Substitutions in a minibinder against Labrus apolipoprotein D

The target was apolipoprotein D from Labrus, possibly a single domain of it.

Target sequence: MKAMQVISLTLLCVMAASAQMLRFGKCPKPPVQANFDSSRYVGKWYEIMKLPTQFQKGECGTATYSPKSPGVIGVLNRELLKDGSINFIVGSAKVKHPSEPAKLEVSFTDIPSPPGPYWVLSSDYETHSLVYGCSDFGLFRLEFAWILSREPTMSEETLQSMQSILSAAGVNPEKMVATNQDETYCAPMNQ

Starting binder sequence: LDFDDGDERLRLMLAMMEVFEDQAQYVIDNSDDDDDDDEELIEMLRRMIPNMKRMERMFEFLYNF

Structure prediction before any mutation:
């Protein structure tokens, strides 16, 4: 196989496998949560919906945020894998610019990846949070989004409100998928 | 077959991206043709490699998020 044939085939495979996340054009700059206060954001959040990735491993996802220092939050993400084991990862979220407290960067402790963007578009701290992230790669961008709740469920009214904000940012809410947070299925998360 | 395993999908994706980068670099390094069309292709490959490497790092981030 000639080198150019391999280049074309591998590029096609990468583009096809990444189609859920890749979009043409530059990252949008949607409005973020005004006067974001990370001290009110700490505690446990349940993943309700997300833009899907080709790398999803489990269900029952939760994120627990803890105070570390001004502008720095400890991160513990947990999920239930198909084999019944609990997967977790530890990291931190840092405010990049003090004048933009709702725009954070997340890094994981033992993972040599660069930090990923974590923008809080909307949160009332007590019920919901809408998280958006986007990275530019030449003519394309990678987008991700999560709808989080303080409970494993979310009212339809709140969900529609979060989806309207995403739609205004140019994200098609119909592409989002629900996370399984069924109490019976996710019971192992409480062990 | 365990093709739905997220870890396996990540490893396969990263492997394909590395193959792309290696072959693109090979074409760049062995580019001694004076064909002008080849020069445009070589410049495109040069720009694609760093973007592909950055995308690999973002996929690793997203896998763990």
């Amino acid at each position: 196989m000639k080198a150019m044939q391999v280049i074309s085939l591998t590029l096609l495979c990468v583009m096809a496998a990444s189609a859920q996340m890749l979009r043409f054009g530059k990252c949008p700059k949607p409005p973020v949560q005004a006067n974001f206060d990370s001290s009110r954001y700490v505690g446990k959040w349940y993943e309700i919906m997300k833009l899907p990735t080709q790398f999803q491993k489990g269900e029952c996802g939760t994120a627990t945020y803890s105070p570390k220092s001004p502008g720095v939050i400890g991160v513990l993400n947990r999920e239930l894998l198909k084999d019944g084991s609990i997967n977790f990862i530890v990291g931190s979220a840092k405010v990049k610019h003090p004048s933009e407290p709702a725009k954070l960067e997340v890094s994981f402790t033992d993972i040599p990846s660069p930090p990923g963007p974590y923008w809080v578009l909307s949160s009332d701290y007590e019920t919901h949070s809408l998280v958006y992230g986007c990275s530019d790669f030449g003519l394309f961008r990678l987008e991700f989004a999560w709808i989080l709740s303080r409970e494993p469920t979310m009212s339809e009214e709140t969900l529609q409100s979060m989806q309207s904000i995403l739609s205004a940012a140019g994200v098609n809410p119909e592409k989002m998928v629900a996370t399984n947070q069924d109490e019976t299925y996710c019971a192992p998360m409480n062990q | 077959l365990d093709f739905d395993d997220g870890d396996e999908r990540l490893r396969l994706m990263l492997a394909m991206m590395e193959v792309f980068e290696d072959q693109a670099q090979y074409v760049i390094d062995n580019s001694d043709d004076d064909d002008d069309d080849d020069e445009e292709l070589i410049e495109m490959l040069r720009r694609m490699i760093p973007n592909m490497k950055r995308m690999e790092r973002m996929f690793e981030f997203l896998y763990n998020f």

All structures and outcomes below were computed, and none was checked by experiment.

The first mutant, R54I, ranked lower than the starting design. Arg54, in the binder's second helix, had hydrogen-bonded to the backbone of target Asp136 and rested against target Phe137. Isoleucine has no side-chain donor for that bond, which may explain the drop, although the mutant could not be placed reliably on the target. The starting design remained the running best.

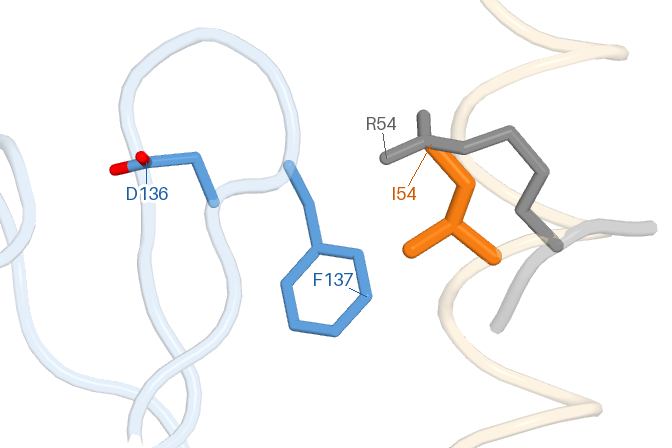
R54I beside target Asp136 and Phe137, with the old side chain in gray, the new one in orange and target residues in blue. Each close-up shows one of several predicted models, with close polar atoms joined by dashes; only those that persist from model to model count as bonds in the text.

F61L was disfavored by the calculation. Near the end of the second helix, binder Phe61 had lain against target Val106, Phe108, Gly116 and Phe144. Leucine is also hydrophobic, but it is smaller and lacks a flat ring, so it probably fitted this partly aromatic patch less well. There was no dependable structure in which to check that, and Phe61 stayed.

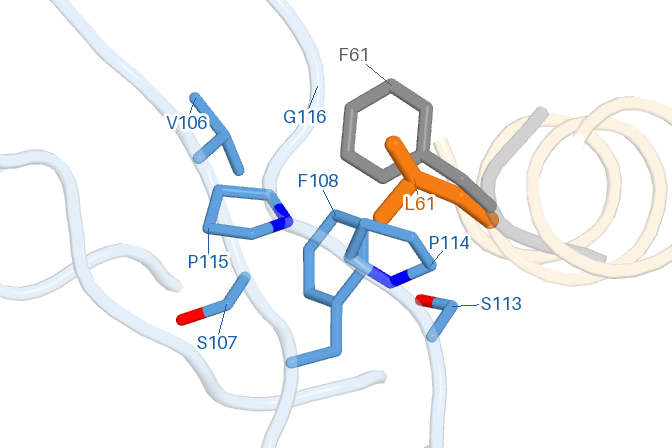
F61L with target Val106, Phe108 and the stretch from Ser113 to Gly116.

With F61S at the same position, the design was less likely to bind, by the model, than the running best. Its placement on the target was uncertain. A short, polar serine would be expected to leave bare most of the nonpolar surface that the ring had covered, and the substitution was dropped.

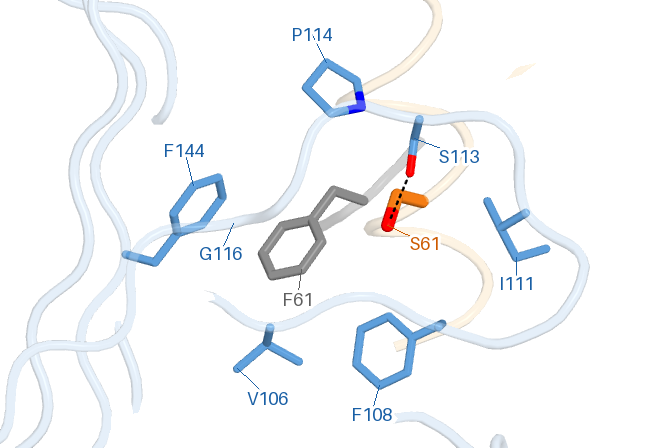
F61S among target Val106, Phe108, Gly116 and Phe144.

The double mutant M58F and F65M ranked far higher and became the running best. In the second helix, binder Met58 had touched target Phe137, Leu142 and Phe144, whereas Phe58 kept the first two and reached Pro117 and Ser135. At the binder's C terminus, Met65 preserved the backbone hydrogen bond to target Asn77 and the contacts with Phe108, Tyr118 and Trp146, while exchanging Val106 for Phe144. A broad ring at 58 and a flexible chain among the aromatics at 65 may both have improved the fit, but neither substitution was tested alone.

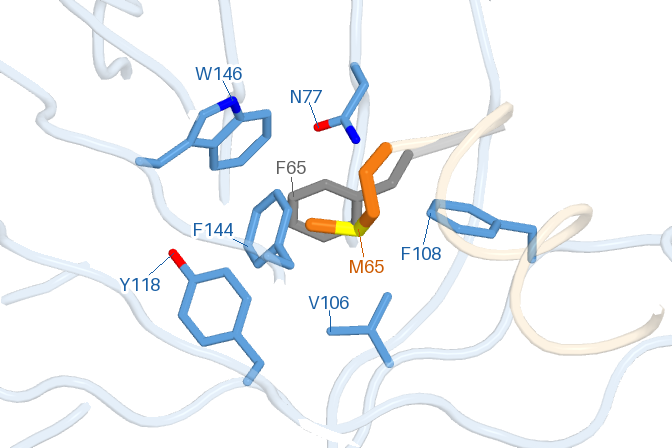
F65M with target Asn77, Val106, Phe108, Tyr118, Phe144 and Trp146.

Adding G6P gave a mutant that the calculation favored, and it was carried forward. Gly6, early in the binder's first helix, had only grazed target Phe55 and Gln56, while proline settled against both and against Lys57. Its ring supplied nonpolar surface that glycine lacks, and its restricted backbone may also have steadied the start of the helix.

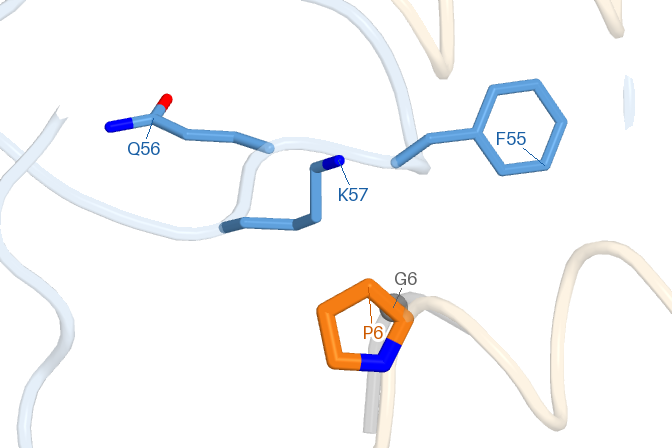
G6P next to target Phe55, Gln56 and Lys57.

N51Y ranked about level with the running best and was not kept. Asn51, in the binder's second helix, had contacted target Phe137 and hydrogen-bonded to the backbone of Gly138. Tyrosine leaned on both residues without making that bond, so the added packing may have roughly paid for the lost polar interaction.

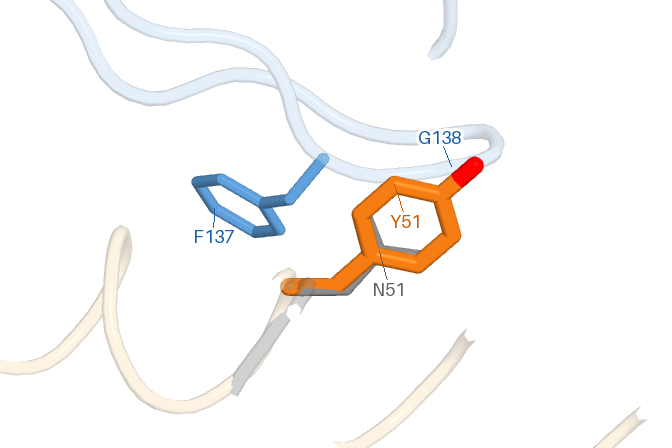
N51Y beside target Phe137 and Gly138.

Together, L45M and F61Q were strongly disfavored. In the running best, binder Leu45 in the second helix met target Ile7, and binder Phe61 now sat against target Gly116, Pro117 and Phe144. The mutant yielded no trustworthy complex. A polar amide in place of the ring was a plausible cause, given the earlier results at 61, but the share due to Met45 could not be separated.

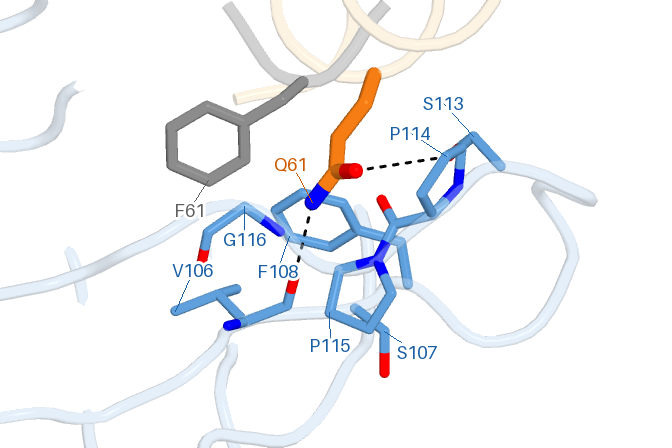
F61Q with target Val106, Phe108, Pro114 and Gly116.

The triple mutant R9K, F20M and N64Y ranked lower than the running best. In the binder's first helix, Lys9 touched target Phe55 but lacked the hydrogen bond from Arg9 to the backbone of target Gln54. Binder Met20 kept target Ile7 and Leu11 and added Thr10, while binder Tyr64 added target Ile111 to Ile89 and Phe108. Two other first-helix residues, Val19 and Tyr26, lost touch with target Thr10 and Ala3, respectively. The missing bond or the altered packing between helices may have outweighed the gains.

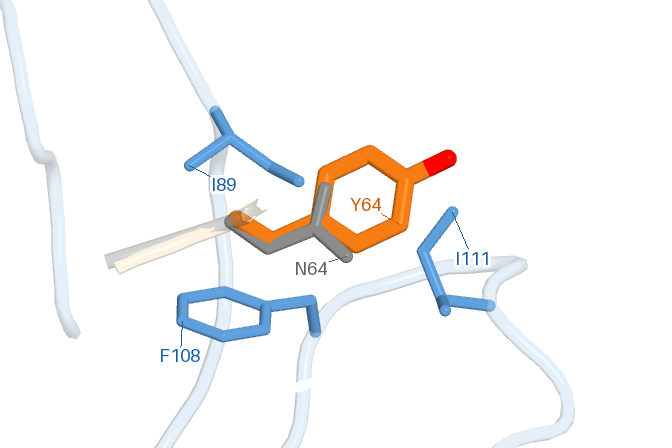
N64Y with target Ile89, Phe108 and Ile111.

M13F, L62E and Y63H in combination made binding far less likely, by the model. Binder Phe13 exchanged target Val14 for Cys13 and Phe55, and farther along the first helix Phe20 shifted from target Ile7 and Leu11 to Leu9 and Thr10. Binder Glu62 hydrogen-bonded to target Thr53 but lost the leucine's contact with Phe144. Binder His63 stayed against target Phe55 and Lys57, with a hydrogen bond to the former replacing one to the latter. Extra bulk at 13 and a charge near the aromatic surface at 62 were both possible causes.

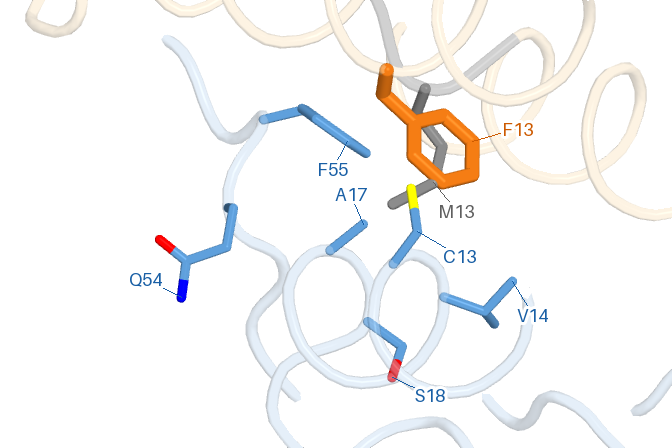
M13F among target Cys13, Val14, Ala17 and Phe55.

A mutant carrying A24F and F58Q ranked far lower. Ala24, in the binder's first helix, had made only glancing contact with target Ile7, while binder Phe58 had nestled against target Pro117, Cys134, Ser135, Leu142 and Glu143. No reliable arrangement emerged for the mutant. Glutamine may have been a poor replacement for that ring, or the large new side chain at 24 may have crowded the target helix.

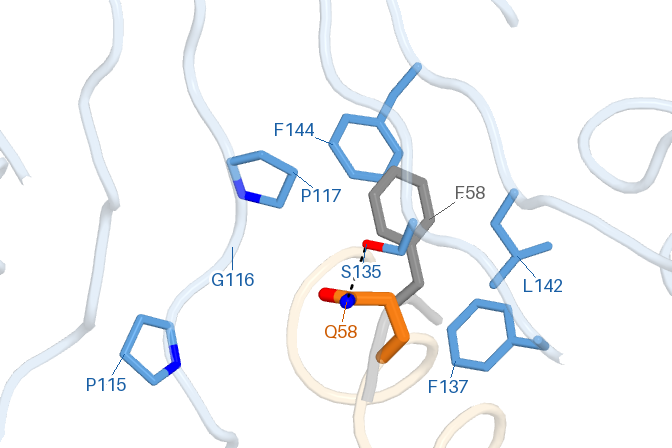
F58Q with target Pro117, Ser135, Phe137, Leu142 and Phe144.

The calculation disfavored F61H relative to the running best. Binder His61 kept the contact with target Gly116 but lay toward Val106 and Phe108 instead of Pro117 and Phe144. Nearby, binder Phe58 lost target Cys134 and Glu143. Histidine is flat and aromatic but smaller and more polar than phenylalanine, which suggested that a ring alone was not enough here.

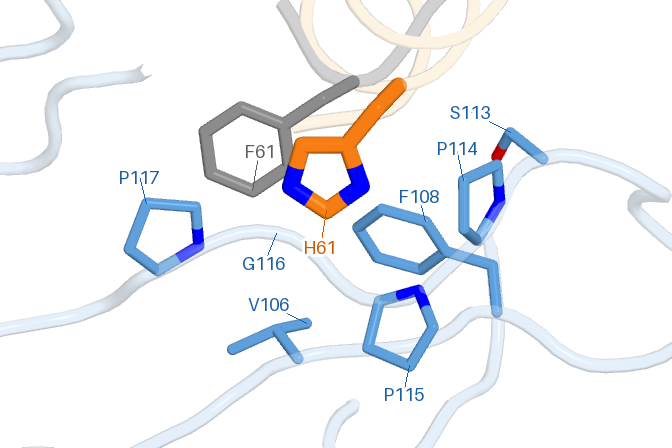
F61H near target Val106, Phe108, Gly116 and Pro117.

F58N left the design much less likely to bind, by the model. Binder Asn58 touched only target Phe137 and Leu142, giving up the ring's contacts with Pro117, Cys134, Ser135 and Glu143. Binder Phe61 also came away from target Pro117, and binder Glu60 lost its hydrogen bond to target Ser113. This single substitution pointed to a need for a large nonpolar side chain at 58, perhaps partly to keep its neighbors seated.

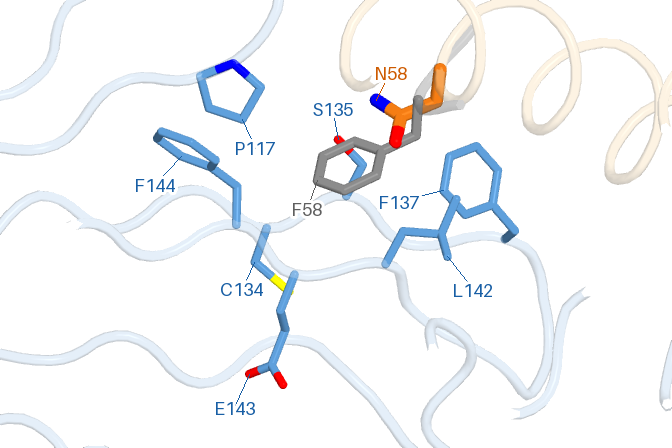
F58N with target Pro117, Cys134, Ser135, Phe137, Leu142 and Glu143.

The combination of M16L, N51Y and E60I ranked higher, and all three passed into the running best. Binder Met16 had rested on target Cys13, whereas Leu16 only brushed Thr10, Cys13 and Val14. Binder Tyr51 again lay against target Phe137 and Gly138, and binder Ile60 stayed against target Ser113 without the glutamate's hydrogen bond. Since N51Y alone had made little difference, the gain presumably involved one or both of the other substitutions, but the contacts did not explain it.

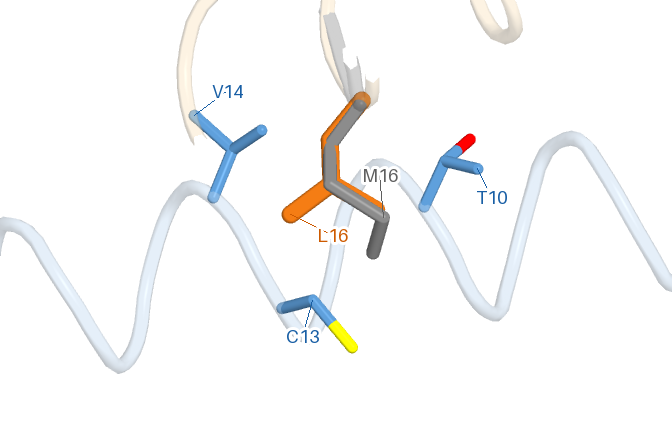
M16L facing target Thr10, Cys13 and Val14.

R57D, L62M and N64Y, all in the second helix, were together neither favored nor disfavored, and the running best stood. Binder Asp57 still touched target Pro114 despite the reversed charge. Binder Met62 kept target Thr53 and traded Phe144 for Met21, and binder Tyr64 extended from target Phe108 to Ile89 and Ile111. These positions may have been tolerant, or gains and losses may have cancelled.

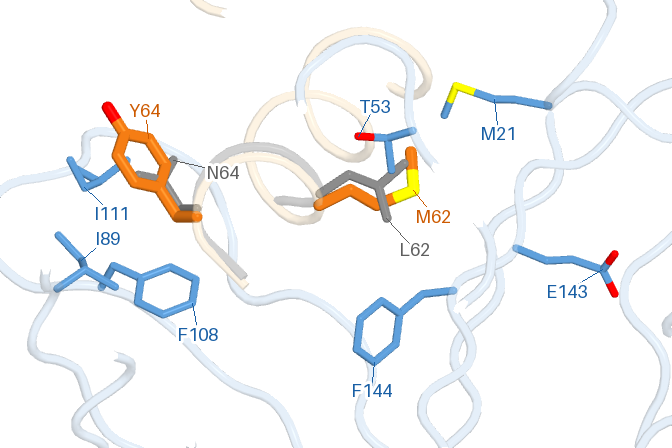
L62M and N64Y with target Met21, Thr53, Ile89, Phe108, Ile111 and Phe144.

On its own, F20L ranked lower than the running best. Binder Leu20 reached the same target residues as the phenylalanine, Ile7 and Leu11, but these lost their contacts with binder Val27 and Met48, respectively. The larger ring may have helped both binder helices close around this hydrophobic stretch of target helix, and it was retained.

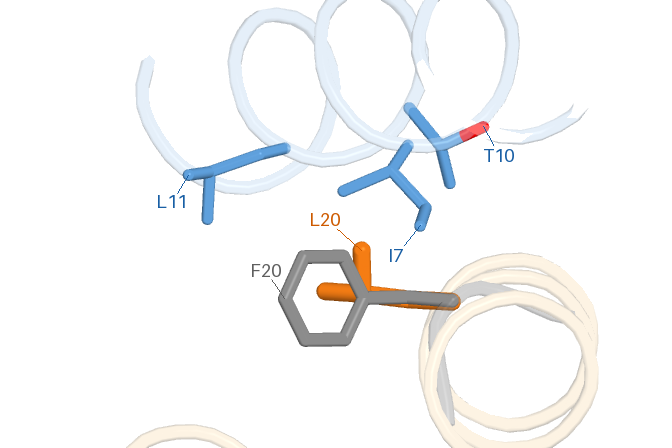
F20L against target Ile7, Thr10 and Leu11.

The E8Q mutant was about as likely to bind as the running best, by the model, and was not carried forward. Neither glutamate nor glutamine at this first-helix position made lasting contact with the target, which probably explained why removing the charge mattered so little. The neighboring binder Arg9 lost its packing against target Gln54 at no evident cost.

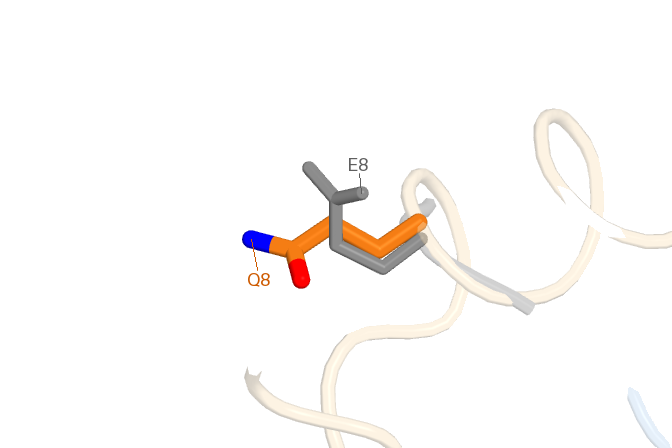
E8Q on the binder, with no target residue near enough to be drawn.

F61L, made this time on the current running best, was strongly disfavored by the calculation. Binder Leu61 touched target Phe108 and Gly116 but missed Pro117 and Phe144, and binder Phe58 also lost target Pro117. The two binder rings, about a helical turn apart, appeared to work as a pair around that proline in a way that leucine could not support.

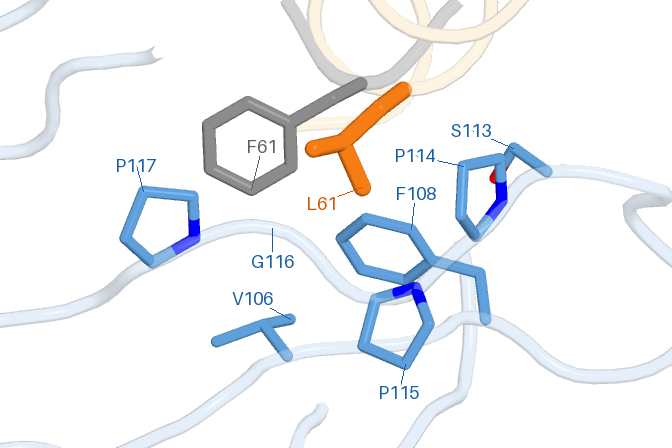
F61L among target Val106, Phe108, Gly116 and Pro117.

The best design overall carried G6P, M16L, N51Y, M58F, E60I and F65M, and it ranked far higher than the starting design.

Final binder sequence: LDFDDPDERLRLMLALMEVFEDQAQYVIDNSDDDDDDDEELIEMLRRMIPYMKRMERFFIFLYNM

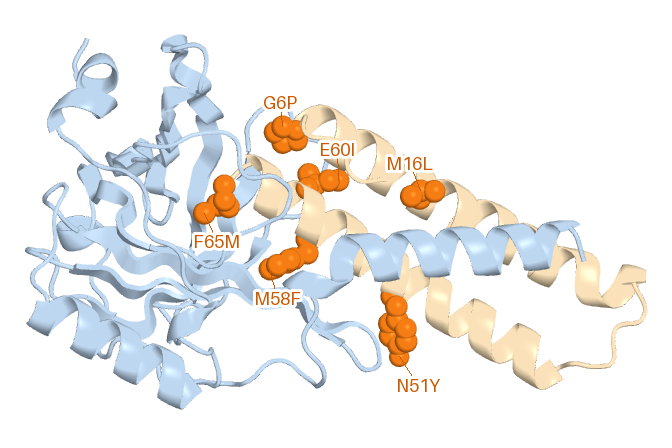
The final complex, with the target in pale blue, the binder in pale orange and the side chains that differ from the start as orange spheres.

The predictions favored a mostly hydrophobic interface, with phenylalanines at binder positions 58 and 61 lying on the target strands around Pro117, Leu142 and Phe144. Binder Met65, which arrived together with Phe58, fitted among the target's aromatic residues while its backbone bonded to target Asn77. On the first helix, the predictions favored a proline at 6 against target Phe55 to Lys57, and a phenylalanine at 20 against target Ile7 and Leu11. Binder Arg54, and less certainly Arg9, appeared worth keeping as hydrogen-bond donors to the target backbone.

The changes to avoid, by the same predictions, were smaller or more polar side chains at 61, even leucine or histidine, along with polar amides at 58, leucine at 20 and isoleucine at 54. Bulk at 13 or 24 and a charge at 62 were suspect, though seen only alongside other substitutions. Binder positions 8 and 51 tolerated the replacements tried, and extra contacts, such as those of a tyrosine at 64, did not guarantee a higher rank.